# Nanobody mutations at the interface with FliT

The target was the flagellar protein FliT from Dechloromonas, possibly a single domain of it.

Target sequence: MAEKSLLAFFEKLQEISQTMLATREDGNWDQLELLIAARSEMIRNHQDGNYPAPSPVDRQKIRVICENIQRSDKGILEDATEWRDQIRQFILK

Starting nanobody, numbered sequentially along the chain: QVQLQESGGGLVQAGGSLTLSCAVSGLTSSVYNVGWFRQAPGKEREFVAAINDLLDVTYYTDSVKGRFTISRDNAKNTVFLQMNSLKPEDTAVYYCAAKVWTSLSAYIDPSEVDYWGQGTQVTVSS

Computed backbone of the complex, before any changes:
Amino acid sequence: MAEKSLLAFFEKLQEISQTMLATREDGNWDQLELLIAARSEMIRNHQDGNYPAPSPVDRQKIRVICENIQRSDKGILEDATEWRDQIRQFILK
Amino acid sequence: QVQLQESGGGLVQAGGSLTLSCAVSGLTSSVYNVGWFRQAPGKEREFVAAINDLLDVTYYTDSVKGRFTISRDNAKNTVFLQMNSLKPEDTAVYYCAAKVWTSLSAYIDPSEVDYWGQGTQVTVSS
């Protein structure tokens, strides 16, 4: 059975965010809307999960991922407030 | 251009296990659901299981839930169907299929499949 880690979860979020950018460039608006919805559902489903505390290295990687996602979302979404609020629970300092 | 190549079929006794593989190449940059259908002699081709090639969301037909597991490799080049607790009614030609992702579900409607594989025979003996 695959072991879940917080870093792996955020790496998947980054992959989705990168795909959203490519999908937007291709003009595939139907898939972009699906990606936005799927990411939101994925975050909601994992917010209550019990993850092992990430190592300091993993925590820094997660911080960079979140910064990259926030930057790309500003170029795609006019109102990303709900998404930002949903993922703040995963950002550990 | 697009190729879906199945492998791993064969003869197995009831209660046994097999793993099917579907090697995928040539898909466009769109997101796809990739999965498996099966067709027993004299029956219509039926959906078995599928996985989204980005999100890893899965969907299974009821008759295989808990027995079959669909997965894919990290490079997204191969989709696997692990079949456990096989029954004679699982005997069929199994086809890999790909469909451009158009809903949150990983389900694939057979009338909407974009690409089909050639099929691999699975035979489960009593």

All structures were computed rather than measured, so every effect on binding is a prediction.

## The CDR loops and the target helices

The first variant changed nanobody Ser103 to Phe in CDR3, where the serine only grazed target Leu34. It underperformed the starting design in silico and gave no reliable pose. This peripheral position may have lacked room for an aromatic ring.

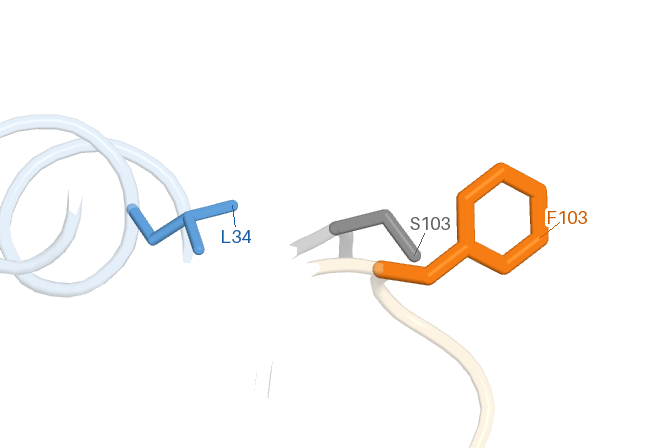
Ser103 to Phe beside target Leu34, with the old side chain in gray, the new one in orange and target residues in blue. The close-ups each come from a single predicted structure, whose polar contacts are dashed; the text goes by what most predictions agree on, which may be fewer bonds.

In CDR2, Leu54 to Gln replaced a residue that lay against target Glu15, Ile16 and Thr19 and hydrogen-bonded to Lys12 through the backbone. Predicted binding was reduced, and the complex could not be placed with confidence. A polar amide probably suited the surface around Ile16 less well than leucine.

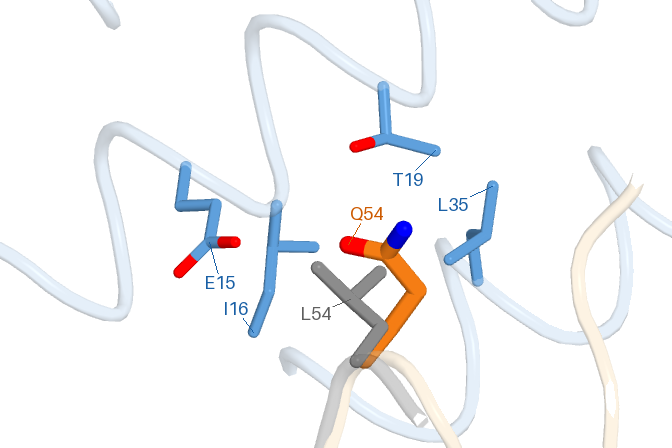
Leu54 to Gln, overlaid on the parent's pose, with target Glu15, Ile16, Thr19 and Leu35.

Nanobody Ser29 in CDR1, which hydrogen-bonded to target Asp26, was mutated to Ile. The mutation was predicted to be deleterious, and the binding geometry was left uncertain. Isoleucine cannot donate a side-chain hydrogen bond, so the carboxylate presumably lost its partner.

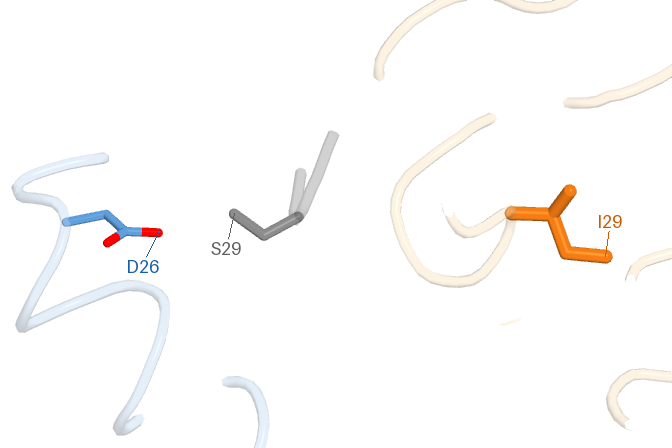
Ser29 to Ile, overlaid on the parent's pose, with target Asp26.

Trp101 to Leu altered a CDR3 residue that covered target Leu34, Leu35 and Ala38 and made a backbone hydrogen bond to Gln31. The modelled interaction got weaker, with no dependable pose. Although leucine is also hydrophobic, its short, branched shape may have fitted this patch poorly.

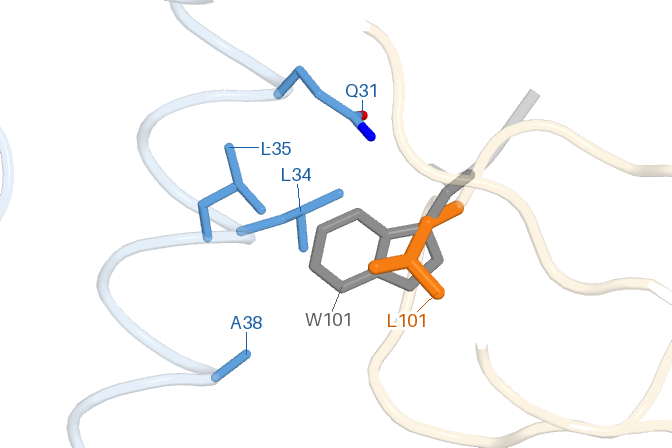
Trp101 to Leu with target Gln31, Leu34, Leu35 and Ala38.

Back in CDR2, Leu55 rested on target Ile16 and Ala38 and was changed to Trp. This was predicted to be damaging, and no convincing complex emerged. The indole was possibly too large for the space between those residues.

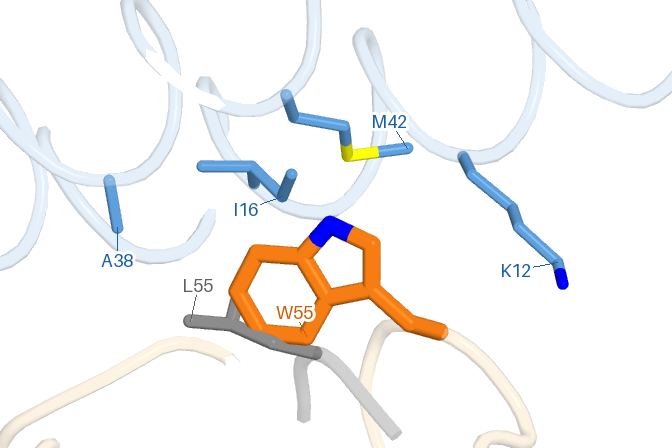
Leu55 to Trp with target Lys12, Ile16, Ala38 and Met42.

Val31 to Gly removed the side chain of a CDR1 residue that formed a backbone hydrogen bond with target Gln31. The variant underperformed in silico, and its placement was uncertain. Glycine can still make backbone bonds, so the cost may have come from a more flexible loop or lost hydrophobic bulk.

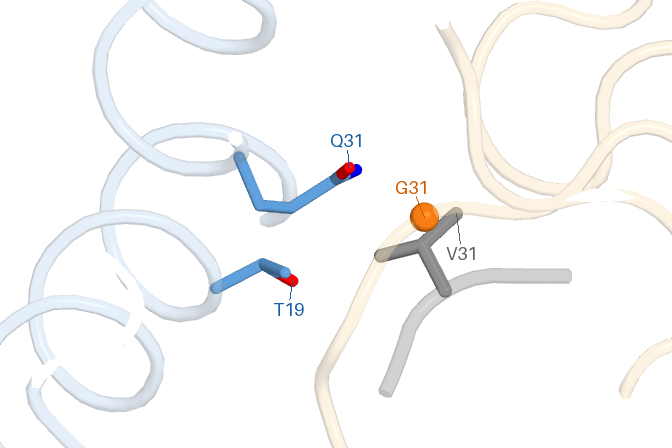
Val31 to Gly with target Thr19 and Gln31.

Nanobody Trp101, with its contacts to target Gln31, Leu34, Leu35 and Ala38, was next mutated to Ile. Predicted binding fell, again without a trustworthy pose. As with leucine, a branched side chain may have been unable to follow the helix surface.

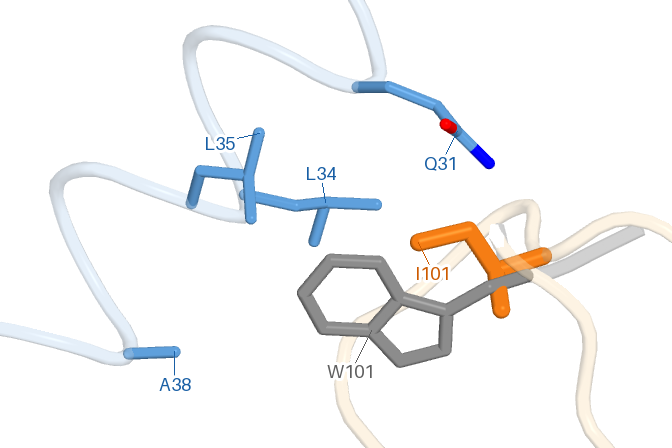
Trp101 to Ile, overlaid on the parent's pose, with target Gln31, Leu34, Leu35 and Ala38.

Leu104 to Trp enlarged a CDR3 residue that sat against target Leu34 and Ala38. The modelled interaction weakened, and the pose was unresolved. A bulky ring might have held the loop away from the helix.

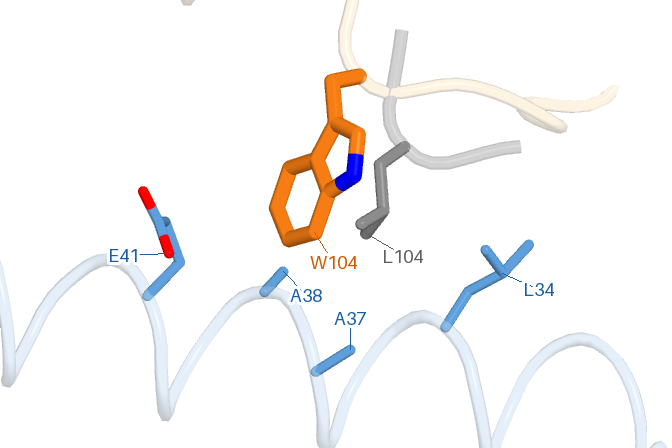
Leu104 to Trp with target Leu34, Ala37, Ala38 and Glu41.

Leu54 to Ser shortened the CDR2 residue that contacted target Lys12, Glu15, Ile16 and Thr19. It was predicted to be deleterious and yielded no reliable complex. Together with the glutamine variant, this suggested that the site needed nonpolar packing. None of these mutations was kept, so the starting design remained the parent.

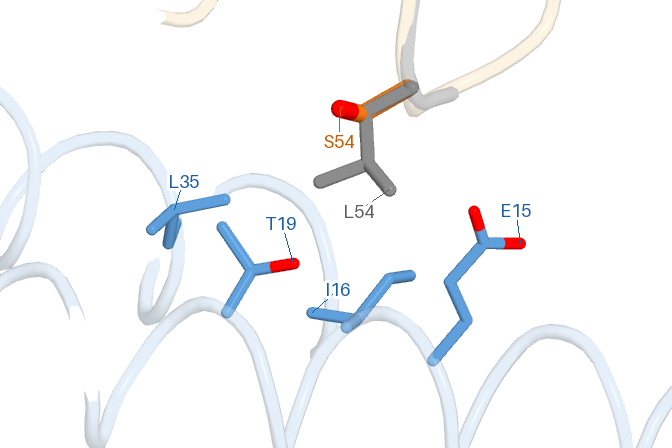
Leu54 to Ser, overlaid on the parent's pose, with target Glu15, Ile16, Thr19 and Leu35.

## CDR3 around target Gln31

Trp101 to Met put a flexible thioether in place of the ring that lay over target Leu34, Leu35 and Ala38 and whose residue bonded to Gln31. The variant outperformed the parent in silico and replaced it. Met101 kept the backbone hydrogen bond to Gln31 and the packing on Leu34 and Leu35, but lost Ala38. Elsewhere, nanobody Asp53 gained a backbone hydrogen bond to target Lys12, and framework Arg72 was no longer near that like-charged lysine. Unbranched methionine may have adapted to the surface in a way that leucine and isoleucine could not, although the changes around Lys12 could also have contributed.

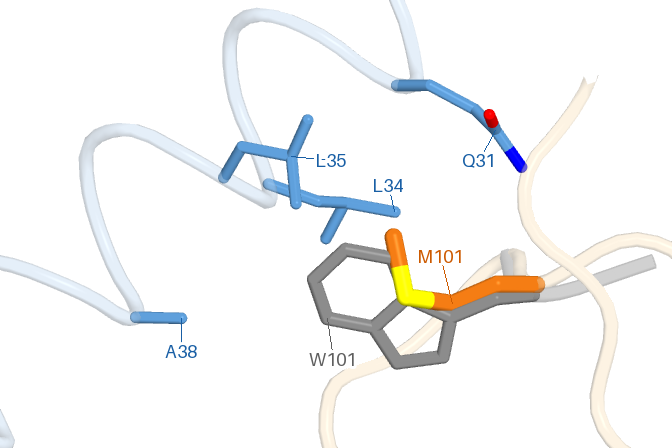
Trp101 to Met with target Gln31, Leu34, Leu35 and Ala38.

On this Met101 parent, Val100 to Glu changed a CDR3 residue that had only marginal contact with target Gln31. Predicted binding improved, and the mutation was carried forward. Glu100 hydrogen-bonded to Asn28 in a target loop, plausibly because its longer, polar side chain could reach an amide that valine could not use. The gain came even though the Asp53 bond to target Lys12 was lost and Arg72 again lay close to that lysine.

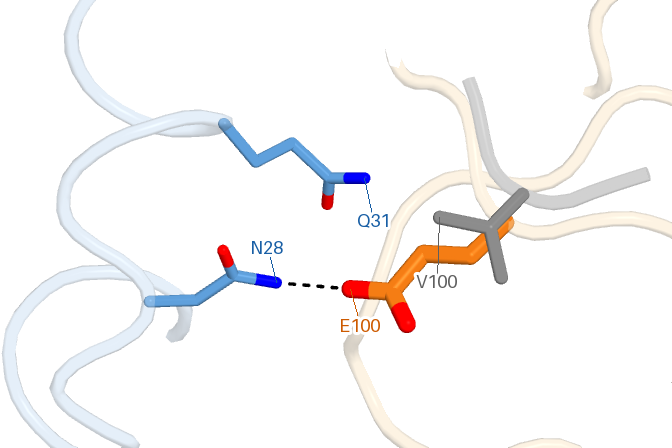
Val100 to Glu with target Asn28 and Gln31.

## CDR2 around target Lys12

With Met101 and Glu100 in place, nanobody Leu54 was mutated to Phe. The leucine still bonded to target Lys12 through the backbone and packed against Glu15, Ile16 and Thr19. The modelled interaction got much weaker, and no credible pose was found. Since glutamine and serine had also fared poorly, the site seemed to require leucine's size and shape as well as its hydrophobicity.

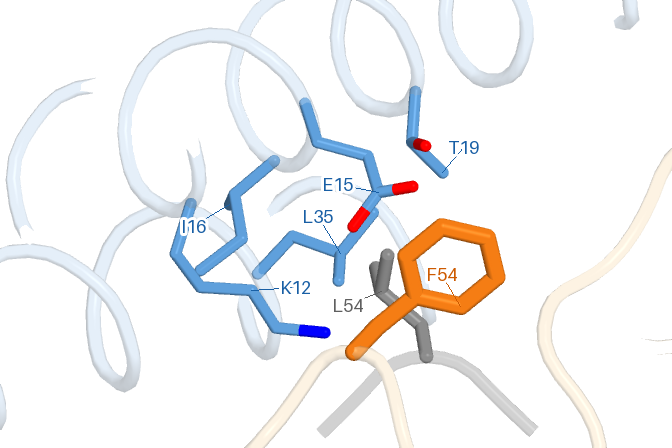
Leu54 to Phe with target Lys12, Glu15, Ile16, Thr19 and Leu35.

Asp56 to Asn neutralized a CDR2 residue that formed a salt bridge with target Lys12. The mutation was predicted to be strongly damaging, left the pose in doubt and was not kept. Asparagine is nearly the same size as aspartate, which pointed to the lost charge as the cause. That charge may also have offset the repulsion between the lysine and nanobody Arg72.

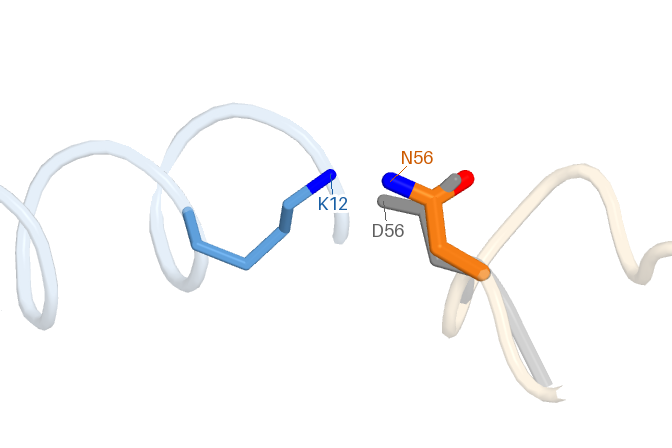
Asp56 to Asn, overlaid on the parent's pose, with target Lys12.

## CDR1 and CDR3 along target Ala22 to Gln31

Ser29 to Arg lengthened the CDR1 residue that hydrogen-bonded to target Asp26. It was predicted to be advantageous, and the variant became the parent. Arg29 formed salt bridges with Glu25 and Asp26 and lay against Ala22 and Asp26, while a hydrogen bond from nanobody Ser30 to target Asn28 disappeared. A long, positive side chain probably complemented the acidic pair better than either serine or isoleucine.

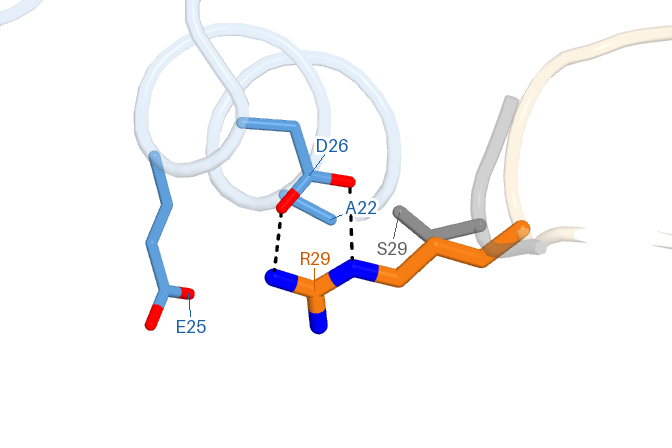
Ser29 to Arg with target Ala22, Glu25 and Asp26.

In the Arg29 parent, nanobody Glu100 only brushed target Asn28 and Gln31, and it was changed to Phe. Predicted binding was sharply reduced, with no well-defined pose. Such light contacts did not explain so large an effect. Because glutamate had also outperformed valine in silico, the position may simply have preferred a polar residue.

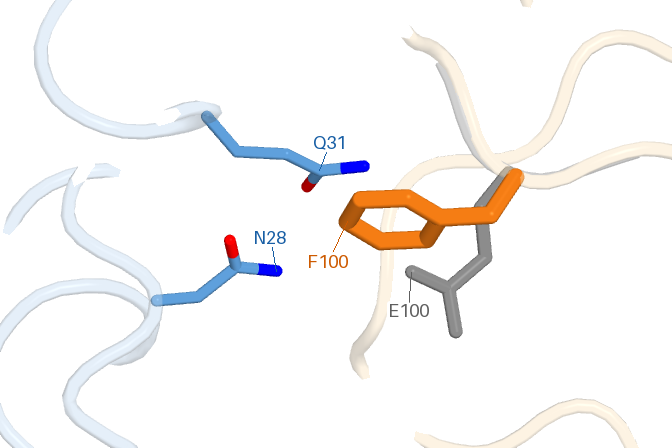
Glu100 to Phe, overlaid on the parent's pose, with target Asn28 and Gln31.

Arg29 to Ile replaced the CDR1 side chain that paired with target Glu25 and Asp26 and rested on Ala22. This variant underperformed the parent by a wide margin in silico. Ile29 still touched Asp26, and the bond from nanobody Ser30 to target Asn28 returned, but the salt bridges and the Ala22 contact were gone. Nonpolar contact apparently could not substitute for charge pairing, in agreement with the earlier Ser29 to Ile variant.

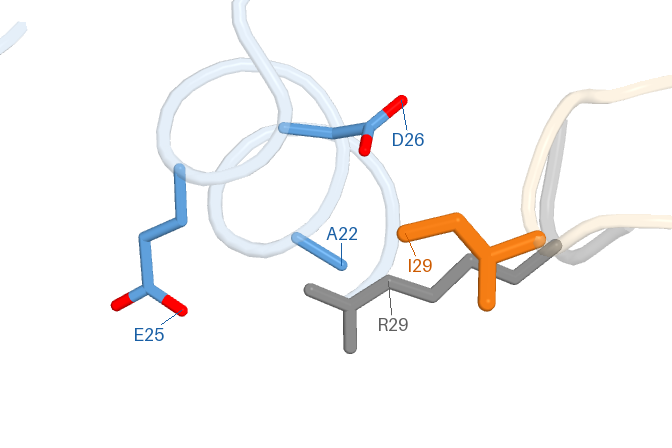
Arg29 to Ile with target Ala22, Glu25 and Asp26.

## The assembled interface

The best design combined Trp101 to Met, Val100 to Glu and Ser29 to Arg. It far outperformed the starting nanobody in silico, although its interface was predicted with only moderate confidence.

Final sequence: QVQLQESGGGLVQAGGSLTLSCAVSGLTRSVYNVGWFRQAPGKEREFVAAINDLLDVTYYTDSVKGRFTISRDNAKNTVFLQMNSLKPEDTAVYYCAAKEMTSLSAYIDPSEVDYWGQGTQVTVSS

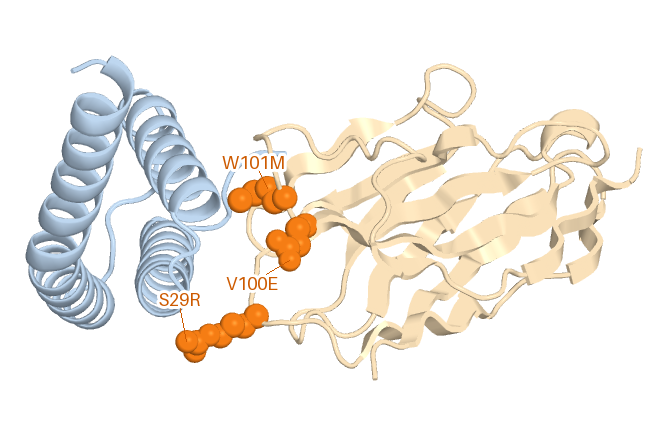
The final complex, with the target in pale blue, the nanobody in pale orange and the side chains that differ from the start as orange spheres.

## What the predictions favored on FliT

The predictions favored medium-sized nonpolar side chains against the target helices. In the final model, nanobody Leu54 lay on target Glu15, Ile16 and Thr19, Leu55 on Ile16 and Ala38, and Leu104 on Leu34. Met101 covered target Gln31, Leu34 and Leu35, and Val31 also touched Leu35. Backbone hydrogen bonds tied Leu54 to target Lys12, and Val31 and Met101 to target Gln31.

Around this core, charged residues were preferred: arginine at nanobody position 29 to meet target Glu25 and Asp26, glutamate at 100 near Asn28, and aspartate at 56 near Lys12. The last two were supported by the substitutions, although neither made a prominent contact in the final model. Nanobody Arg72 remained close to target Lys12, a possible repulsion that no mutation of Arg72 tested.

The predictions argued against introducing aromatic rings at nanobody positions 54, 55, 100, 103 and 104. They also disfavored glutamine or serine at 54, branched aliphatic residues at 101, glycine at 31, isoleucine at 29 and loss of the negative charge at 56.